Side chains and binding in a minibinder against an Imperialibacter lipoprotein

The target is a putative lipoprotein from Imperialibacter: MKNVFWSLGGLFFISLFGCSNKEEIPVGVVEPQRMISILTDIHQLETEVASLKLTYDSSTALYKQQQQLLFDKHNVSDSVYTHSFEYYLEHVEMLDKIYAAVVDSLSVRRNMGPRKEPEESGESL

The starting minibinder is: NEEFRKKFLENFKRLFRFLVKIVREFPGLGGFGAREVAEMALRLMKKIGNSEEQIEELKRVVEEELQ

The two are predicted to dock like this:
Amino acid sequence: MKNVFWSLGGLFFISLFGCSNKEEIPVGVVEPQRMISILTDIHQLETEVASLKLTYDSSTALYKQQQQLLFDKHNVSDSVYTHSFEYYLEHVEMLDKIYAAVVDSLSVRRNMGPRKEPEESGESL
Amino acid sequence: NEEFRKKFLENFKRLFRFLVKIVREFPGLGGFGAREVAEMALRLMKKIGNSEEQIEELKRVVEEELQ
């Protein structure tokens, strides 16, 4: 049975690519480190929008606007982001590692200190 | 092939439950990013040929987790 895996490799060899500790990411797919940064920012943005306690319509509009700015900051288009996420969905072990790192990054940001400084911002008016 | 499509559905359901735990730890309005991830998976399921039953199963899981 163990030799059967390499014989059946037409569909499973993508899973074996999950062993990549080097550049096996296709051209046009965002690399794992960049995906971690993008996804960390996306989930942070969700938290920040929620904290503003806006109406649903206002929150959705703000989120979509800010998400586009996020993509621009990361030098990635919506389509490249979507394609990249779809690639990682097919490579579950890589996506698991990406999201483990996202959780770690979000936990660090939550503990870094105040995210709101309304007094300073208000004074700067 | 059908084995890949079934594995995709099961793997995504597991990942989606994990993603929702992240959204709950960081309060959000229905998990905007999580909904976009689910929409990407649904589009991918159509592209790779998952059945309508499999697509509806994922939609049901997504709605349950985000409620």

Every structure here, and every verdict on whether a mutation helps, harms or spares binding, is computed rather than measured.

The first candidate changes lysine 7 to tyrosine in the binder's first helix, where the lysine has no lasting contact with the target. The score is essentially unchanged, and the starting design remains the baseline. Tyr7 only grazes target Glu93, so the ring probably finds little surface to cover.

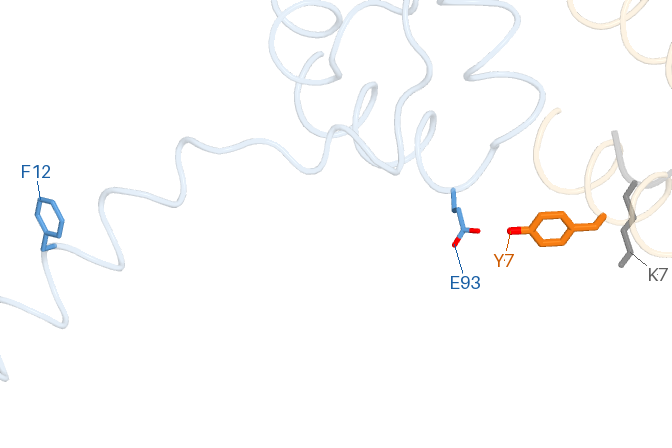
Lysine 7 to tyrosine, with the old side chain in gray, the new one in orange, and target Phe12 and Glu93 in blue. These views use one predicted model apiece and draw its polar contacts as dashes; the description keeps to bonds found in a majority of the models.

The next candidate combines arginine 14 to glutamate with leucine 19 to phenylalanine, both in the first helix. Arg14 brushes target Asp96, and Leu19 rests against target Tyr99. The pair is a predicted loss and is set aside. The binder cannot be placed with confidence, so its new contacts are unknown. Repulsion between acidic side chains and crowding by the larger ring are both plausible, but neither mutation can be blamed alone.

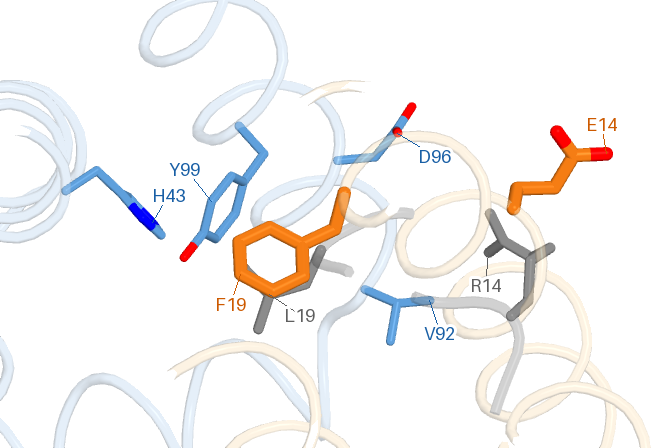
Arginine 14 to glutamate and leucine 19 to phenylalanine, with target His43, Val92, Asp96 and Tyr99.

In the binder's second helix, methionine 40 to valine replaces a side chain that lies against target Phe85. This candidate is inferior by the score and is dropped. No reliable pose emerges, but valine is shorter and less favorable in a helix, so it may both fall short of the ring and unsettle the backbone.

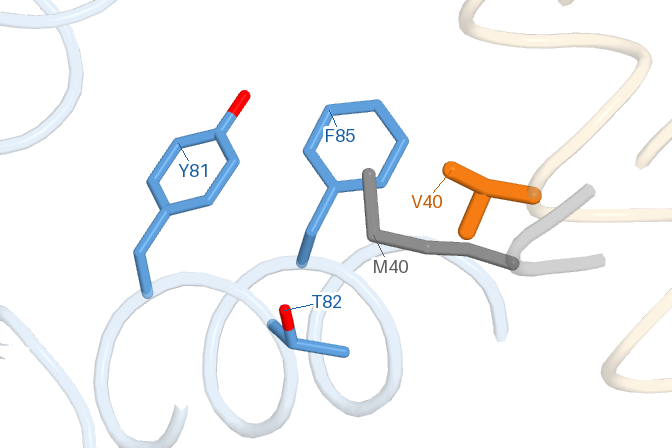
Methionine 40 to valine, with target Tyr81, Thr82 and Phe85.

Farther along that helix, isoleucine 48 to histidine alters a residue with no steady partner on the target. The result is a large predicted gain, and this candidate becomes the baseline. His48 lies against target Glu90 and forms a hydrogen bond to it, while binder Phe4 leaves that glutamate. Binder Met40 also picks up target Glu86 and Leu89. The likely advantage is that histidine can donate a hydrogen bond to a carboxylate, which a hydrocarbon side chain cannot do.

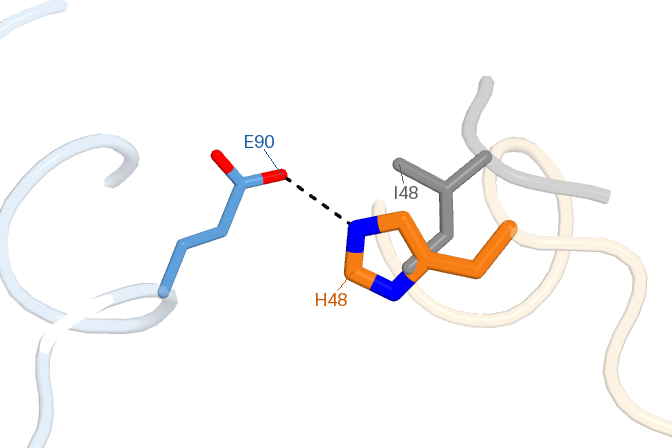
Isoleucine 48 to histidine, with target Glu90.

In the loop between the binder's helices, phenylalanine 26 to tyrosine adds a hydroxyl to a ring that sits against target Leu106 and Arg110. The candidate scores level with the baseline, which stays. Tyr26 keeps those contacts and hydrogen-bonds to the backbone of target Ser107, but binder Glu25 loses its backbone hydrogen bond to target Arg110. The effects may simply cancel.

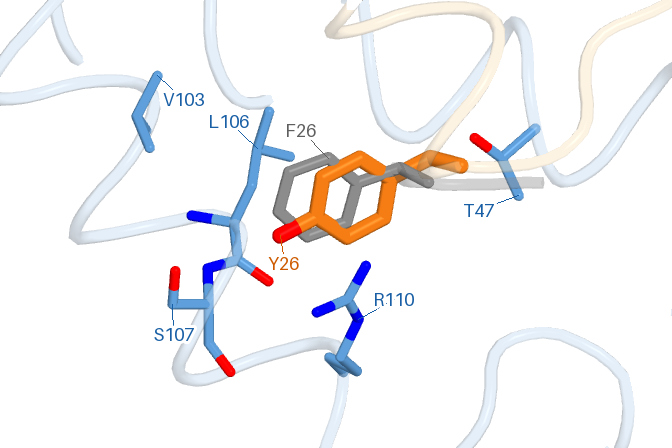
Phenylalanine 26 to tyrosine, with target Leu106, Ser107 and Arg110 among the residues drawn.

Another candidate pairs leucine 29 to phenylalanine in the loop with alanine 41 to methionine in the second helix. Leu29 leans on target Glu46, while Ala41 only just reaches target Leu89. The pair is superior by the score, and both mutations join His48 in the baseline. Met41 now presses against target Leu89, whereas Phe29 merely skims target His43, Glu46 and Tyr99. The binder shifts, bringing its Phe12 onto target Val92 and letting the backbone of its Phe26 and Pro27 hydrogen-bond to target His43, though some packing elsewhere is lost. Methionine plausibly fills space that alanine leaves empty, but this comparison cannot divide the credit.

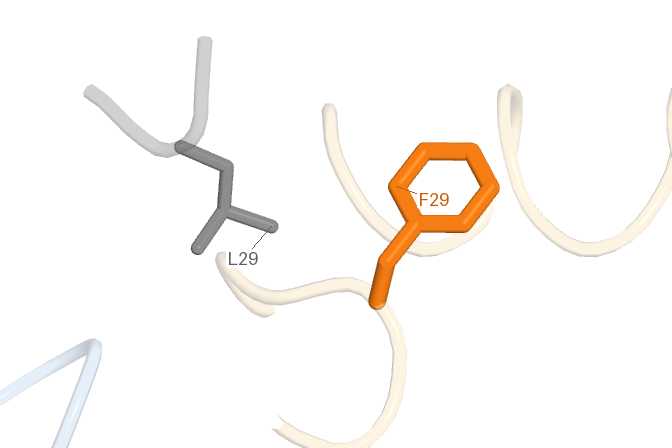
Leucine 29 to phenylalanine, with the old binder laid onto the new pose.

Glycine 31 to lysine puts a long, charged side chain at a loop position that lightly touches target Ile42, Glu46, Tyr63 and Gln67. The prediction hardly moves, and the baseline is retained. Lys31 finds no stable partner. In a shifted pose, the loop loses its hydrogen bonds to target His43 while binder Phe32 gains target Ser59 and Thr60, which may be an even trade.

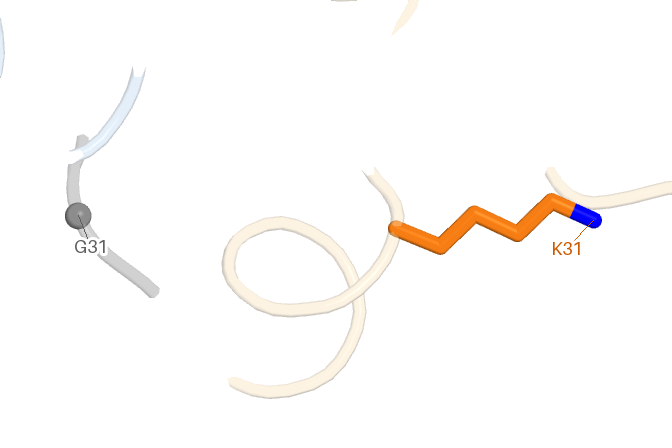
Glycine 31 to lysine, with the old binder superimposed on the new pose.

Next come phenylalanine 12 to isoleucine in the first helix and glycine 30 to isoleucine in the loop. Binder Phe12 covers target Leu89 and Val92, and Gly30 makes a backbone hydrogen bond to target Tyr81. Together the mutations bring a large predicted loss and are discarded. There is no trustworthy pose to inspect. Removing the ring may leave a hydrophobic gap, and the loop may need backbone angles that only glycine readily adopts, but the two effects cannot be separated.

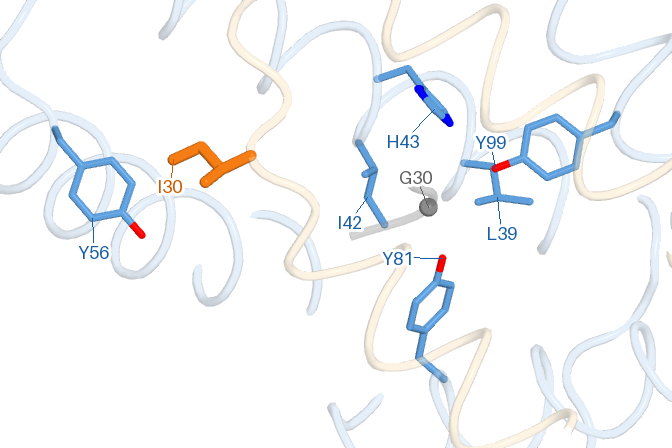
Glycine 30 to isoleucine, with the variant laid onto the earlier pose near target residues including Ile42, His43 and Tyr81.

Asparagine 11 to valine makes a first-helix residue hydrophobic where it meets target Val92. This candidate is far inferior by the score, so Asn11 stays. Val11 holds no steady contact, and the binder moves, breaking its loop's hydrogen bonds to target His43. Valine branches close to the backbone and may fit this helical site poorly. A hydrophobic neighbor does not guarantee that a hydrophobic replacement will suit.

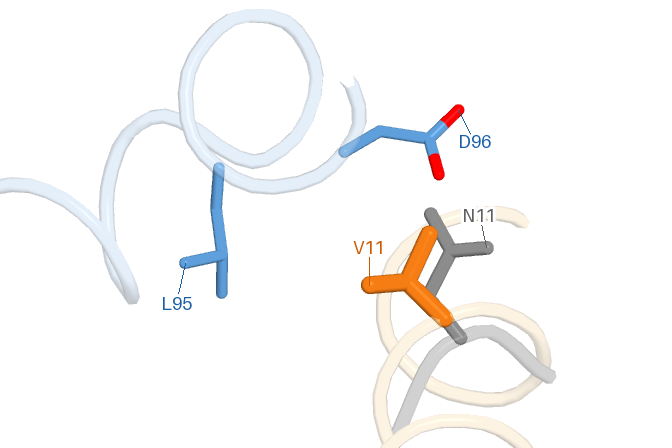
Asparagine 11 to valine, with the old binder laid onto the new pose beside target Leu95 and Asp96.

Back in the loop, glycine 28 to isoleucine adds bulk where the binder grazes target His43 and Glu46. The predicted loss is large, and the glycine is kept. Ile28 does reach target Tyr63, but binder Leu19 and Ile22 both come off target Tyr99, and binder Phe26 loses its hydrogen bond to target His43. The new contacts seem to cost more valuable ones elsewhere.

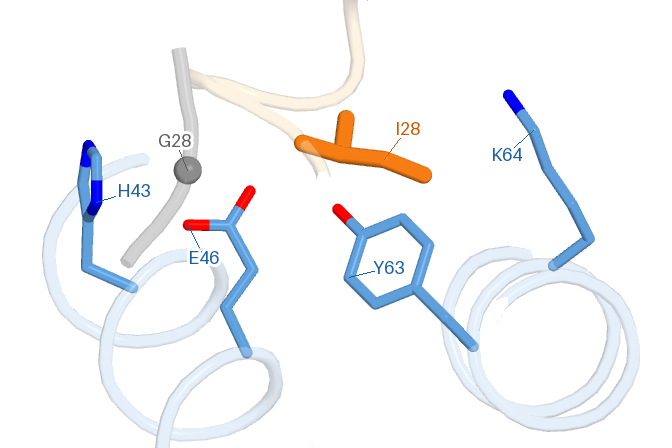
Glycine 28 to isoleucine, with target His43, Glu46, Tyr63 and Lys64.

Methionine 41 to valine shortens a second-helix side chain that rests on target Leu89. By the score it is far inferior, and the baseline holds. Val41 still meets that leucine, but the pose changes and binder Phe12 loses target Leu89 and Val92. Methionine's length and flexibility probably help both helices share this hydrophobic patch.

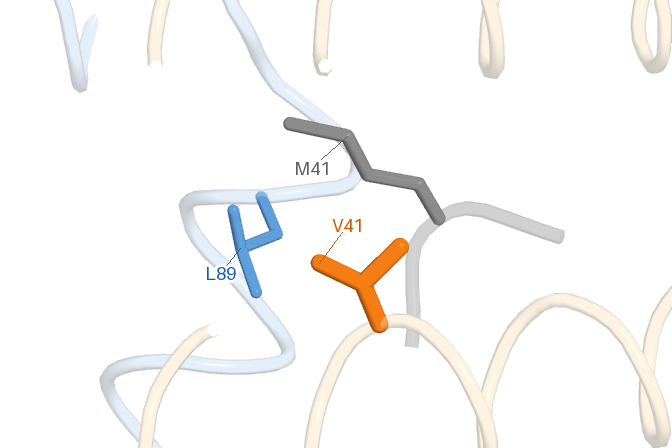
Methionine 41 to valine, with target Leu89.

Lysine 47 to histidine, also in the second helix, replaces a residue that forms a salt bridge with target Glu90. The outcome is neutral, and Lys47 remains. His47 makes only glancing contact with the glutamate, which suggests that the salt bridge adds little, perhaps because water competes for these charges.

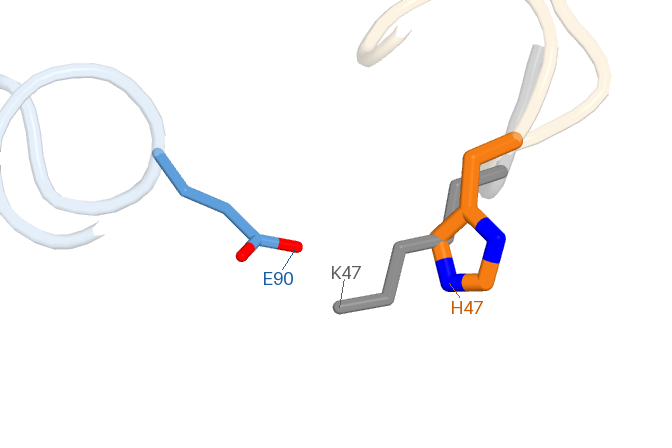
Lysine 47 to histidine, with target Glu90.

One helical turn away, leucine 44 to lysine introduces a charge where the binder lies across target Leu89 and Glu90. This is a predicted loss and is not carried forward. Lys44 runs along target Glu86 and Glu90 and forms a salt bridge with the latter, but it no longer covers target Leu89, and the pose shifts. The charge pair apparently fails to repay the lost hydrophobic packing.

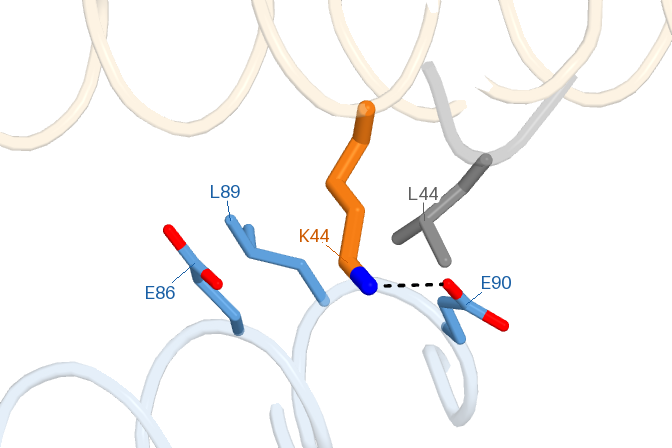
Leucine 44 to lysine, with target Glu86, Leu89 and Glu90.

Valine 37 to proline changes a residue early in the second helix that touches target Phe85. The score shows no real difference, so the baseline keeps valine. Pro37 maintains the contact, while the binder resettles and its Pro27 trades a backbone hydrogen bond with target His43 for one with target Thr47. Proline often disrupts helices, but it may be tolerated here because it is nonpolar and fairly near the helix's start.

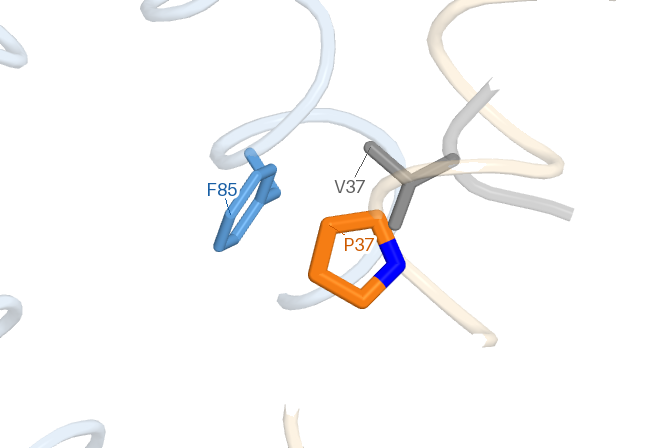
Valine 37 to proline, with target Phe85.

The following candidate joins phenylalanine 26 to valine with methionine 41 to valine. Binder Phe26 sits against target Leu106 and Arg110 and bonds through its backbone to target His43, while Met41 contacts target Leu89. A large predicted loss results, and neither mutation is kept. Val26 scarcely reaches target Val103 and Ser107. Val41 still touches target Leu89, but binder Phe12 again loses its partners. Because valine at 41 is very costly by itself, the added cost of removing the ring at 26 is uncertain.

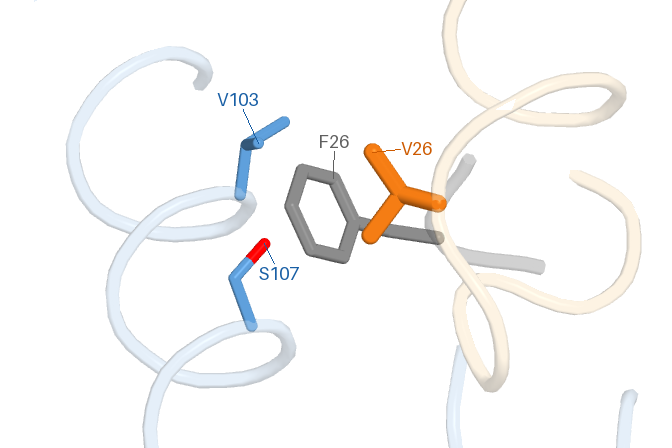
Phenylalanine 26 to valine, with the old binder laid onto the new pose near target Val103 and Ser107.

Methionine 40 to valine is now tried on the current baseline, where Met40 spans target Phe85, Glu86 and Leu89. It is again inferior by the score, and the methionine stays. Val40 retains target Glu86 and Leu89 but misses Phe85, supporting the inference that this position needs enough length to reach the ring.

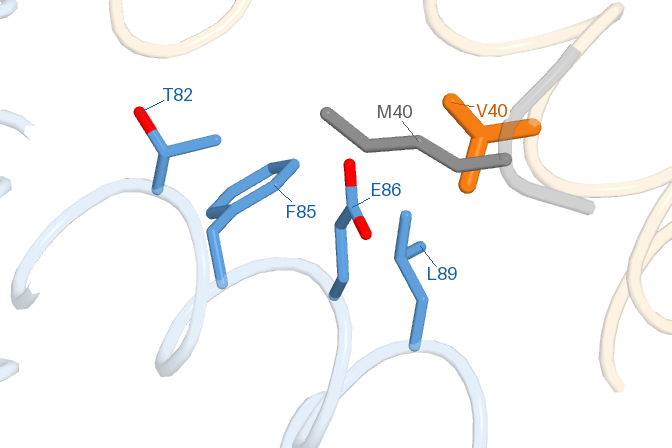
Methionine 40 to valine, with target Thr82, Phe85, Glu86 and Leu89.

Valine 23 to glutamate places a charge late in the first helix, at a position with no persistent target contact. This candidate is far superior by the score and becomes the baseline. Glu23 has no steady target contact either, so direct interactions do not explain the gain. The pose shifts, however: the loop backbone exchanges target His43 for Thr47, binder Phe26 gains target Ser107, and binder Phe29 gains target Val49, while binder Phe12 leaves target Val92. Glutamate may act indirectly, by favoring the helix or a different seating of the loop.

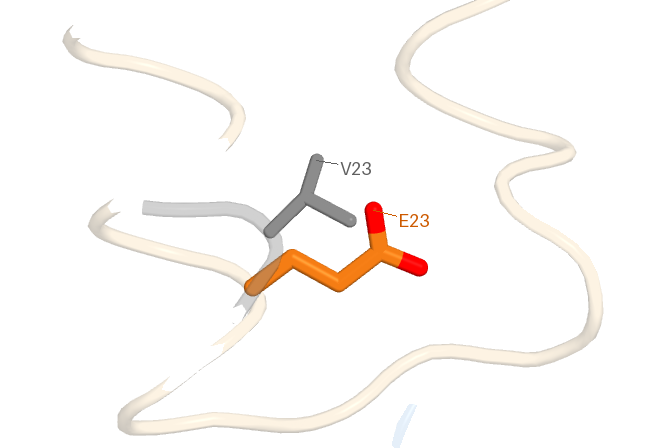
Valine 23 to glutamate, with no target residue near enough to be drawn.

This candidate is the best overall, far superior to the start by the score and with a confidently predicted interface. It carries valine 23 to glutamate, leucine 29 to phenylalanine, alanine 41 to methionine and isoleucine 48 to histidine.

Its sequence is: NEEFRKKFLENFKRLFRFLVKIEREFPGFGGFGAREVAEMMLRLMKKHGNSEEQIEELKRVVEEELQ

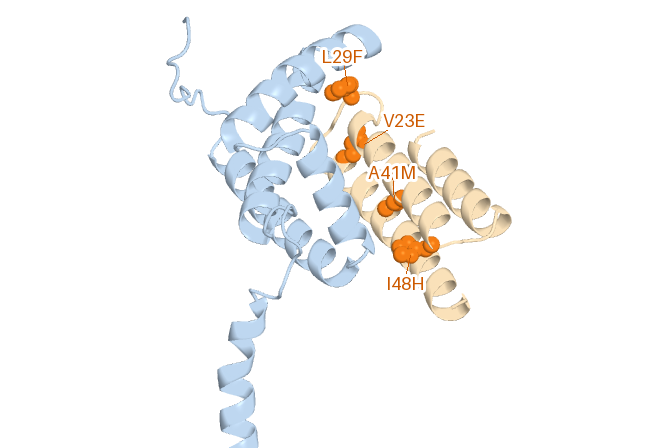
The whole final complex, with the target in pale blue, the binder in pale orange and the side chains that differ from the start as orange spheres.

Against this target, the predictions favor hydrophobic side chains with enough reach to cover target Phe85 and Leu89, supplied by binder Phe12, Met40, Met41 and Leu44, with the smaller Val37 alongside. Binder Phe18, Leu19 and Ile22 gather around target Tyr99. In and beside the loop, aromatic rings carry the modelled interface: binder Phe26 lies against target Leu106 and Arg110, and binder Phe29 and Phe32 against target Tyr56, Thr60 and Tyr63.

Among polar residues, the predictions favor a hydrogen-bonding histidine at binder position 48 facing target Glu90, asparagine at 11, and glutamate at 23, off the contact surface. Binder Arg14, Arg43 and Lys47 pair with target Asp96, Glu86 and Glu90 respectively, although the last of these bridges appears dispensable. The predictions disfavor valine at binder positions 11, 40 and 41, a bulky replacement for Gly28, and giving up hydrophobic packing at 44 for a salt bridge.